# Mutations in a minibinder designed against a Brevibacterium diacylglycerol kinase family enzyme

Target sequence: MSVDVIVNPVHPKGLHACERVQALCAHRGLPVRVRPTSIARPHGVPDPEAALTVVIGGDGTLREVAGALVGAPGWRGALLPVPTGTADLFALNVGIRRTADGLRLLDDVLRDADAAPCVIRCDLGWASLERAGGGASAEQPFLVTAGIGHSGGALLRTPGWAKDAGGAAGYGIGALTRLAARPLPVTVSAGEGTDRTDRDLGVWAVEFGNISRIPYGITVFPHGGPQTGALAGLTVAPGPRTVPSWGRIFHAGFFGGHERVDDLGLLSVTSASVRSVRPLPVHLDGEAAGLVTTLRVRIAPGAIPVVVPDQSLHDLS

Starting binder sequence: MSKAYMDEVVRRVKKLSKDPKKFKEFSLVIYLFIFDNPELKKRVYKHLSDENIKLLEEIDKEMEQ

In silico complex, binder last:
Amino acid sequence: MSVDVIVNPVHPKGLHACERVQALCAHRGLPVRVRPTSIARPHGVPDPEAALTVVIGGDGTLREVAGALVGAPGWRGALLPVPTGTADLFALNVGIRRTADGLRLLDDVLRDADAAPCVIRCDLGWASLERAGGGASAEQPFLVTAGIGHSGGALLRTPGWAKDAGGAAGYGIGALTRLAARPLPVTVSAGEGTDRTDRDLGVWAVEFGNISRIPYGITVFPHGGPQTGALAGLTVAPGPRTVPSWGRIFHAGFFGGHERVDDLGLLSVTSASVRSVRPLPVHLDGEAAGLVTTLRVRIAPGAIPVVVPDQSLHDLS
Amino acid sequence: MSKAYMDEVVRRVKKLSKDPKKFKEFSLVIYLFIFDNPELKKRVYKHLSDENIKLLEEIDKEMEQ
Repeated sequence: MSVDVIVNPVHPKGLHACERVQALCAHRGLPVRVRPTSIARPHGVPDPEAALTVVIGGDGTLREVAGALVGAPGWRGALLPVPTGTADLFALNVGIRRTADGLRLLDDVLRDADAAPCVIRCDLGWASLERAGGGASAEQPFLVTAGIGHSGGALLRTPGWAKDAGGAAGYGIGALTRLAARPLPVTVSAGEGTDRTDRDLGVWAVEFGNISRIPYGITVFPHGGPQTGALAGLTVAPGPRTVPSWGRIFHAGFFGGHERVDDLGLLSVTSASVRSVRPLPVHLDGEAAGLVTTLRVRIAPGAIPVVVPDQSLHDLS
Repeated sequence: MSKAYMDEVVRRVKKLSKDPKKFKEFSLVIYLFIFDNPELKKRVYKHLSDENIKLLEEIDKEMEQ
């Protein structure tokens, strides 16, 4: 068995986890290759011949590694996430919550060499962006979400995003102003064949998710997840009374009932697009990707083999 | 709003009130939950420090602007 380890060499938590991976492999006499990431090579140049690729980092590193390996002919290995980022949402949604959970999973896999590890095939999102005056971009992967509008990834960072907006008490007028922002006119095209629909909407944001949950038991996409074969779409359109509307939206996140909240629209799509006359901000996995007039998304079902704890395979969400 | 729902909100906010840093992080979400429900607000306030209450009242003043 050959093991690759992808790590950002300037992150102390990552290097510490890498040392533990090397120790686990050395204890069993297994060779391990360390592949550092860099600005020029954010994926660390993973080897598609490796039986196991241990990805130490957050959603960004995992996305870059997954994107590189999915594109490589002959990839037959699997990924094993070891979360060390500030928000490790993909790992959370496959049952790997903390760094120690990823390390324990690796130890279990290496100890039981005769037992096949639990491997699930996870979906990968692809997005293309059309900017004003330009054509569509080449597709780029997203692992967690793609969104357009006022969100800028804020839903992924609930509850802490309001604090990041700054202000006198640390929750800032900027956060409150964003919640009250005016609707953005968009056209959402979703569905396949005879089920394809085009809808003109006024939204705060449109989000497409490959996950269901974020920390603190908050559900963003109630029918989402990395194994559904689809993207979970969420249109967020608060009513004119900002506080009651966002109260209902956050209530759904904590307690469920998204389908009963008029401010939310739920979709399940294998492909979709969102068009706007005016350029709107886009994020991929919570990272700003500029202003676009069209966001196009599709799902690549089962594109990524991922090693997971056995308990997560029985969690049918 | 059901009694079970309000009980759960009170339980979660009471837990958060024990950690000033986390309470501050959740303060806007807490405010949004309780703003339109005076009964829930009263129940929640029973478990809050003066500092926690001051933070929610600052948010309320800013929402009026």

All structures were computed rather than measured, as was every judgement that a mutation strengthened, weakened or preserved binding.

## E8→N/L16→F

Both mutations lay in the binder's first helix, where E8 rested against target F255 and L16 made no lasting contact. The variant was a better predicted binder and became the parent sequence. N8 stayed against F255, while F16 grazed target F254. Binder R12 also reached F254 and hydrogen-bonded to the backbone of target Y216, which binder K22 now touched. Removing a charge beside an aromatic ring may have helped, but neither mutation was tested alone.

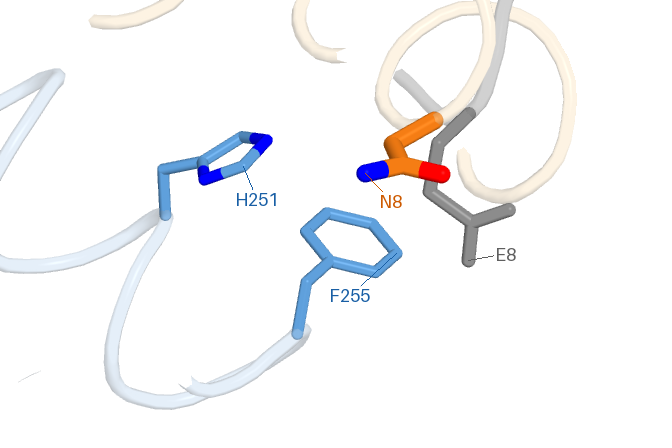
E8→N near target H251 and F255, with the old binder laid onto the new pose, the old side chain gray, the new one orange and target residues blue. Only one of the repeated predictions is pictured each time, with dashes for its possible hydrogen bonds; some don't hold up in repeat predictions, and the text doesn't count them.

## F33→Y

In the binder's second helix, F33 sat against target F250, H251 and F254. With tyrosine there, predicted binding was much weaker, and the complex could not be modelled reliably. Tyrosine adds only a hydroxyl, which suggested that this aromatic site had no room or hydrogen-bonding partner for it.

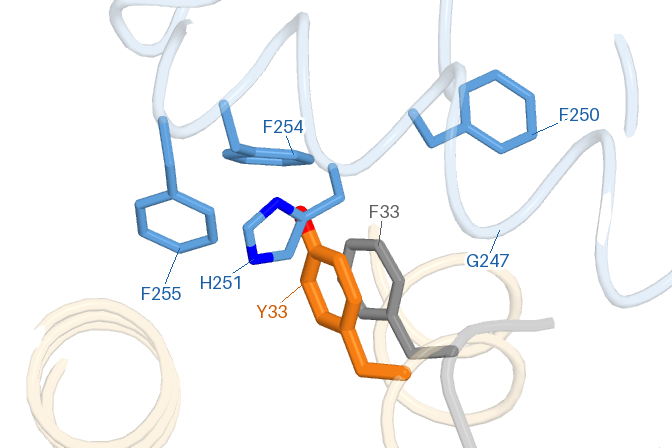
F33→Y with target G247, F250, H251, F254 and F255.

## E25→W/F26→N

Also in the second helix, E25 touched target T158, shared a backbone hydrogen bond with target W161 and formed a salt bridge with target K163. Binder F26 lay against target T158, P159, Y216 and F254. The double mutation was expected to hurt badly, and no dependable pose emerged. Losing the charge, adding bulk or removing the phenyl ring could each have been responsible.

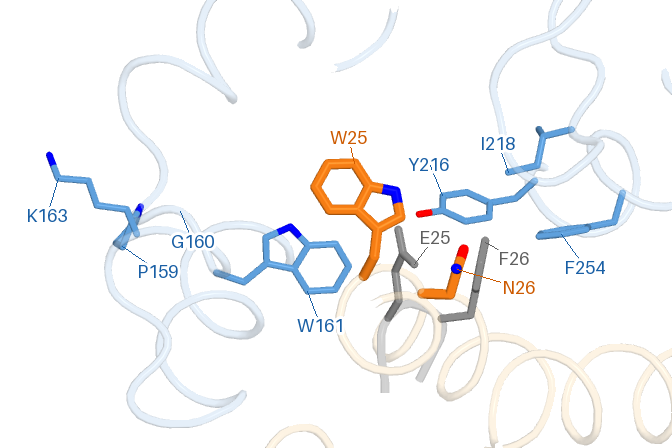
E25→W/F26→N with target P159, G160, W161, K163, Y216, I218 and F254.

## E25→S/F26→E

Serine replaced the binder glutamate that paired with target K163, and glutamate replaced the ring that met target P159, Y216 and F254. This variant came out far behind in the prediction, with its placement on the target uncertain. A carboxylate among proline and aromatic rings would be costly to strip of water, although the serine may also have contributed.

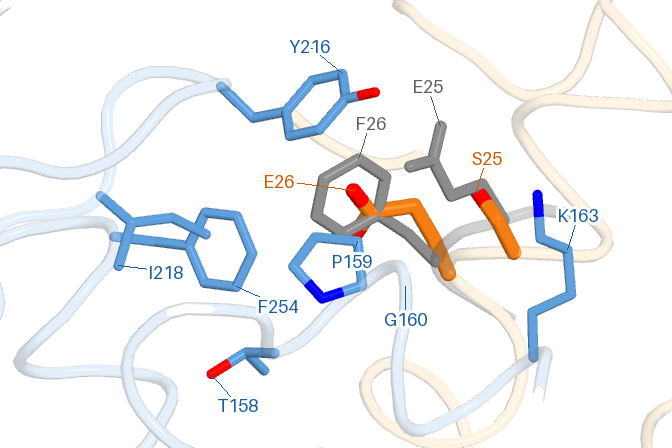
E25→S/F26→E with target T158, P159, G160, K163, Y216, I218 and F254.

## E25→Q/F33→H

Glutamine neutralized binder E25, the partner of target K163, while histidine replaced binder F33 beside target F250, H251 and F254. The result was a much poorer predicted binder that lacked a credible pose. Histidine, like tyrosine, is more polar than phenylalanine and may have suited the site poorly, but its effect could not be separated from the loss of charge at position 25.

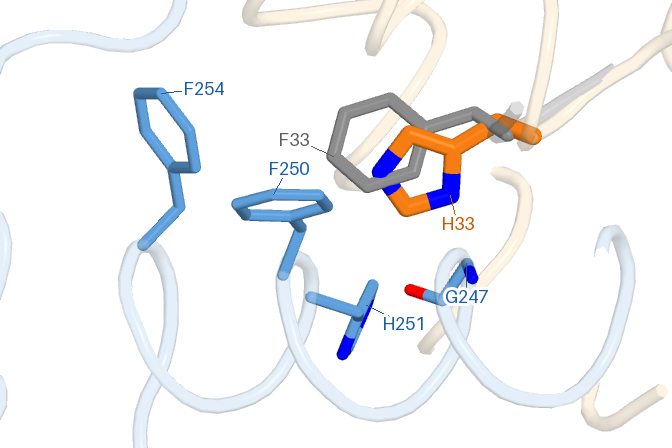
F33→H with target G247, F250, H251 and F254, the variant laid onto the parent's pose.

## D36→P

D36, in the loop after the binder's second helix, formed a salt bridge with target R241. Proline was predicted to impair binding severely, and the binding mode was left unresolved. It cannot pair with arginine and also restricts the backbone, so either electrostatics or loop shape could account for the result.

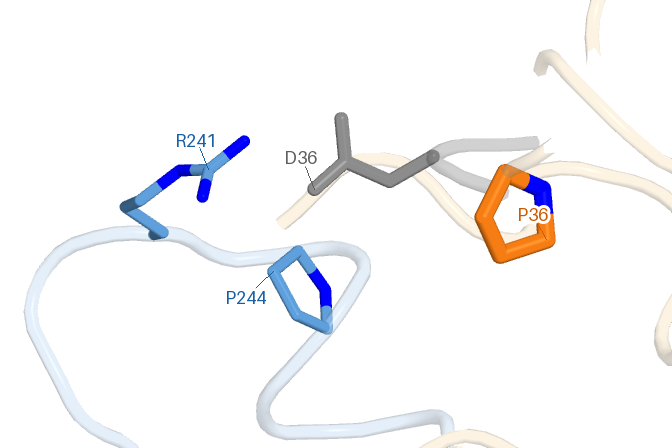
D36→P with target R241 and P244, the variant laid onto the parent's pose.

## Y5→K

Near the start of the binder's first helix, Y5 leaned on target H251. Lysine left predicted binding essentially unchanged and was not carried forward. K5 still touched H251, and binder F33 gained contact with target F255. The methylene chain of lysine apparently stood in adequately for the ring.

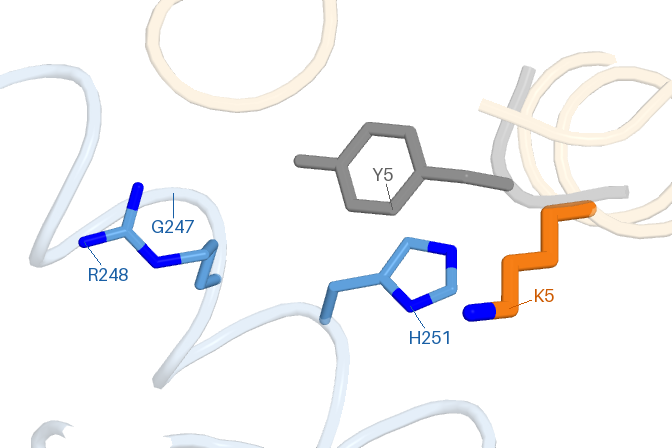
Y5→K with target G247, R248 and H251.

## R12→K

R12, in the binder's first helix, hydrogen-bonded to the backbone of target Y216 and touched target F254. Predicted binding was stronger with lysine, and this variant became the parent sequence. K12 lay across target F254 and F255, perhaps fitting their rings better than the broader guanidinium group had. The hydrogen bond disappeared, as did the salt bridge between binder E25 and target K163, so neither seemed essential.

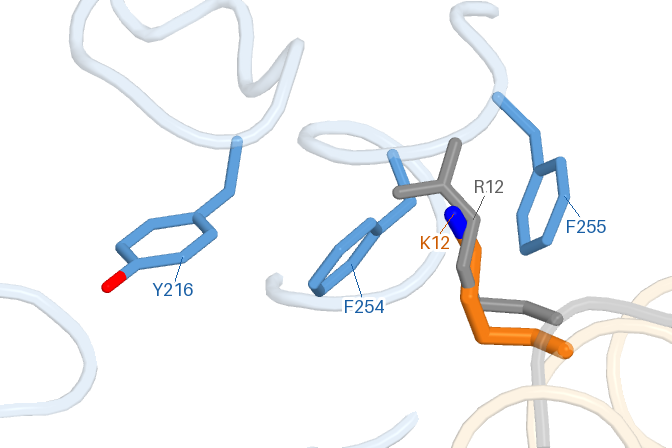
R12→K with target Y216, F254 and F255.

## F26→V

Binder F26, which spanned target P159, Y216 and F254, was changed to a smaller hydrophobic residue. Valine was expected to hurt considerably. V26 reached only P159, and although binder F16 now touched Y216, binder Y5 and F33 lost their contacts with target G247. This single mutation indicated that hydrophobicity alone was insufficient, and that the ring's size and flat face probably mattered. The low helix propensity of valine may have added to the cost.

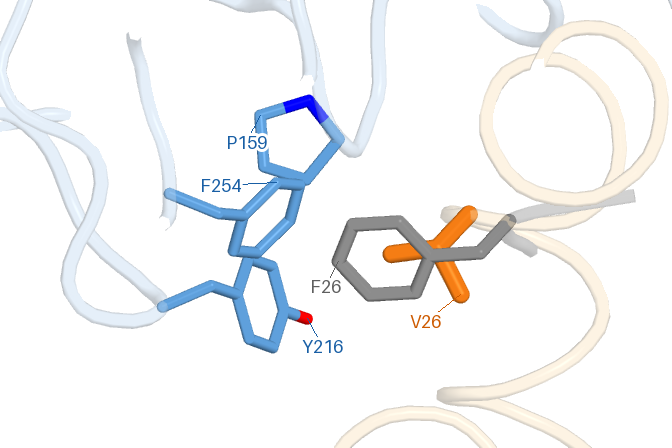
F26→V with target P159, Y216 and F254.

## L28→M/Y31→L

Along the binder's second helix, L28 met target L176, and Y31 brushed target V243. The variant fell far behind its parent in the prediction. M28 contacted target Y171 instead, L31 had no persistent partner, and binder D36 left target P244. New contacts elsewhere, including binder F35 with V243, did not compensate. Disengagement from L176 was a plausible cause, though the two mutations were not separated.

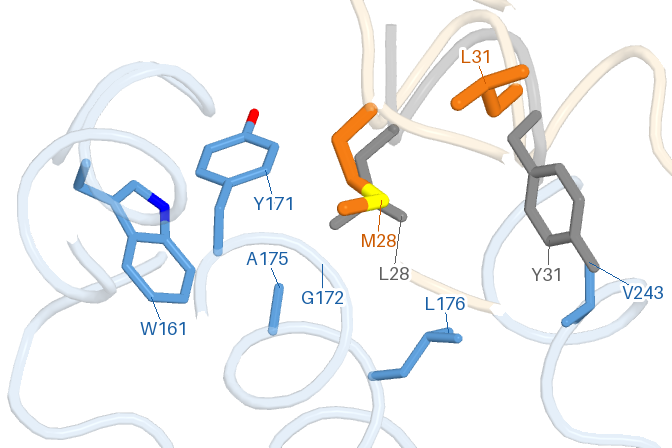
L28→M/Y31→L with target W161, Y171, G172, A175, L176 and V243.

## N52→Q/M63→F

In the binder's fourth helix, N52 had no regular contact with the target, whereas M63 touched target L176. The pair was predicted to improve binding and entered the parent sequence. Q52 remained off the interface, while F63 kept L176 and extended to target T242 and V243. Broader coverage of this largely nonpolar surface was a likely explanation, but an indirect effect of glutamine could not be excluded.

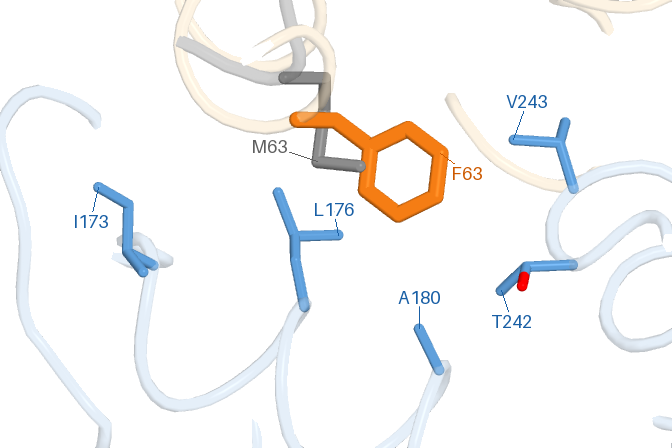
M63→F with target I173, L176, A180, T242 and V243.

## F26→K

Lysine was placed at binder position 26, where the phenyl ring lay among target P159, Y216 and F254. It made a far poorer predicted binder, for which no trustworthy complex was obtained. Together with the asparagine, glutamate and valine variants, this pointed to a need for a large, uncharged ring, which a long charged chain evidently did not meet.

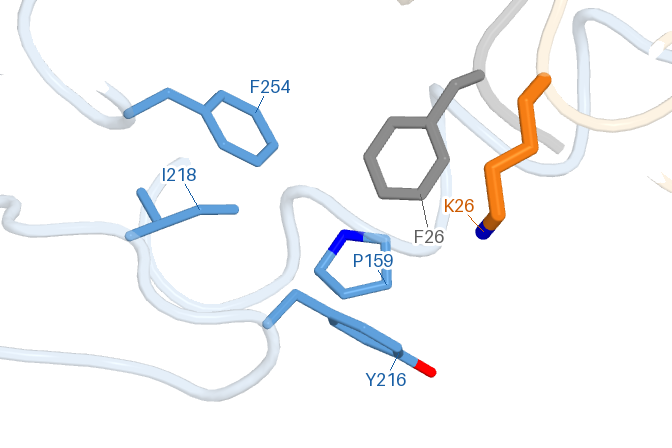
F26→K with target P159, Y216, I218 and F254.

## R11→D

R11, in the binder's first helix, made only glancing contact with target F255. Reversing its charge made little difference to predicted binding, and the parent was retained. D11 did not engage the target, and binder L55 lost contact with target A169. Position 11 appeared too peripheral for its charge to matter much.

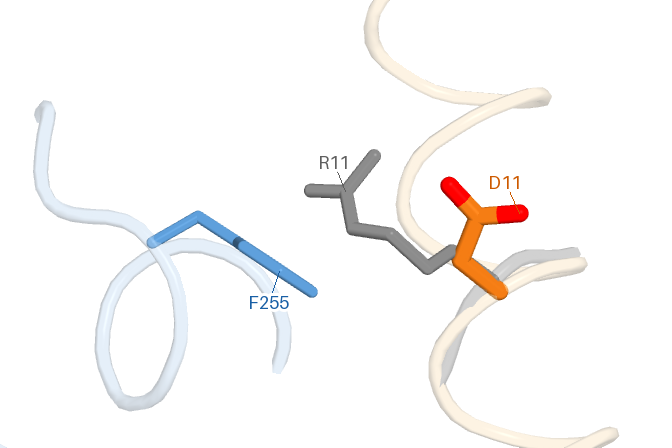
R11→D with target F255.

## K15→E

One helical turn further along the binder, K15 had no sustained contact with the target. The glutamate variant came out ahead in the prediction and became the parent sequence. E15 also stayed clear of the target, while binder N8 gained contact with target H251 and binder L55 lost target A169. These contacts did not readily explain the gain. A favorable pairing with nearby binder R11 or K12 was one possibility.

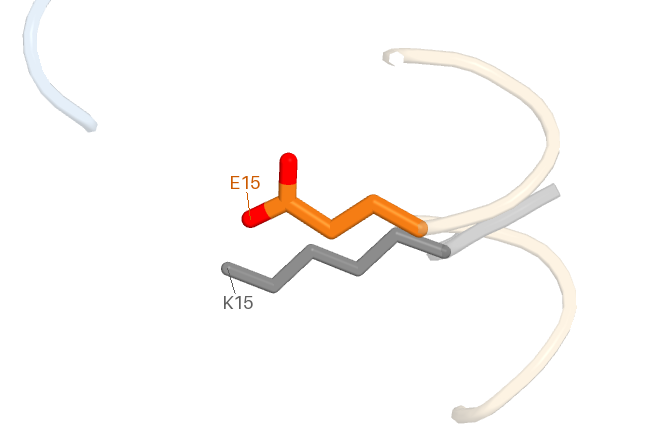
K15→E, with no target residue close enough to be drawn.

## E25→R/Y31→K

In the parent, binder E25 touched target P159, and binder Y31 rested on target L176 and V243. With basic residues at both positions, predicted binding was far weaker. R25 kept P159 and hydrogen-bonded to target Y216, but brought its positive charge close to target K163. K31 made no consistent contact, binder L28 lost L176, and binder D36 lost target P244. Charge repulsion and the loss of nonpolar packing could both have contributed.

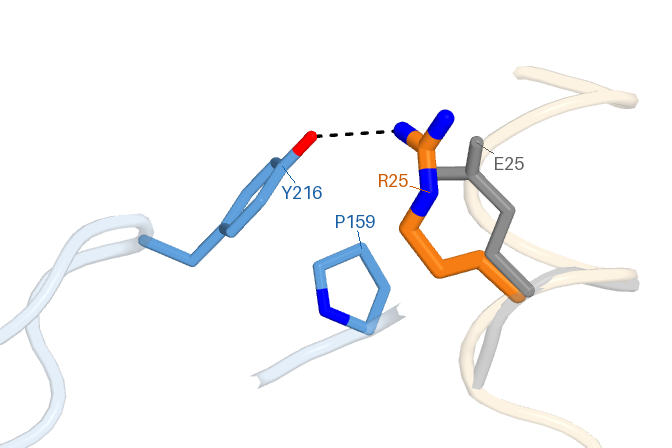
E25→R with target P159 and Y216.

## N8→L

Binder N8 hydrogen-bonded to target H251 and lay against both that residue and target F255. Leucine was predicted to impair binding greatly and was not kept. L8 retained only F255, while binder Y5 lost its contacts with target G247 and R248, and binder Y31 left target L176. Leucine has no side-chain hydrogen-bonding group, so a small, neutral polar residue probably positioned the first helix better.

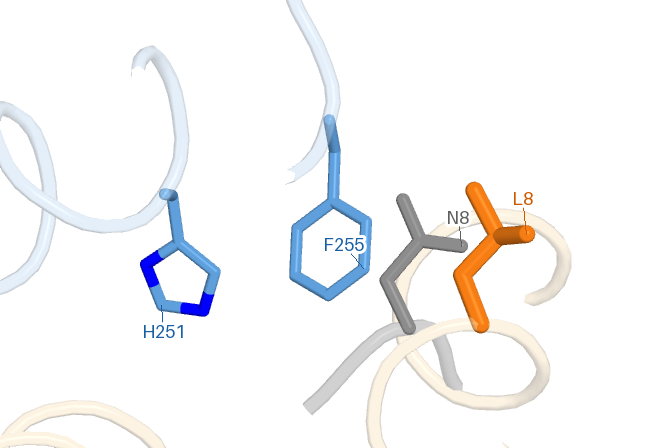
N8→L with target H251 and F255.

## The resulting design and the target's preferences

The best design carried E8→N/R12→K/K15→E/L16→F/N52→Q/M63→F. It was a much better predicted binder than the starting design, and its interface was modelled with confidence.

Final binder sequence: MSKAYMDNVVRKVKEFSKDPKKFKEFSLVIYLFIFDNPELKKRVYKHLSDEQIKLLEEIDKEFEQ

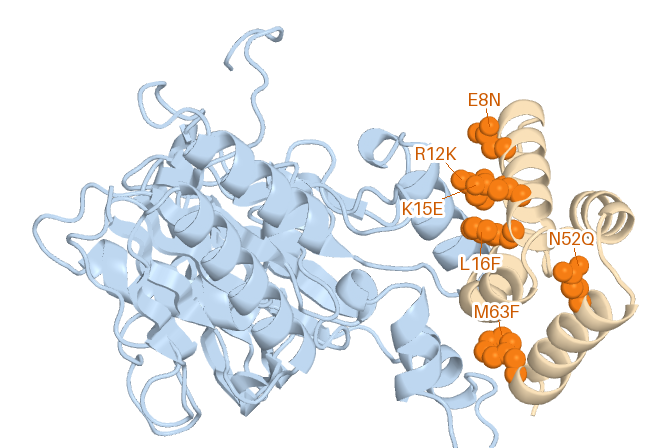
The whole final complex, with the target pale blue, the binder pale orange and side chains that differ from the start shown as orange spheres.

The predictions favored a largely nonpolar interface centered on the binder's second helix. Phenylalanine was preferred at binder position 26, against target P159, Y216 and F254, and at position 33, against target G247, F250, H251 and F254. Binder L28, Y31 and F63 gathered around target L176. Binder V29 and L32 met target F250, with L32 also reaching L179, V243 and W246, although neither position was varied.

Around this core, the predictions favored asparagine at binder position 8 for target H251, lysine at 12 across target F254 and F255, and aspartate at 36 for target R241. Glutamate was preferred at binder position 15, away from the target, while positions 5 and 11 each tolerated a substitution. F16 and F63 arrived in beneficial pairs, so their individual value remained uncertain.

The changes to avoid, according to the predictions, were small or charged residues at binder position 26, polar rings at 33, proline at 36 and leucine at 8. Replacing binder E25, L28 or Y31 also fared badly, but was only ever tried alongside another mutation.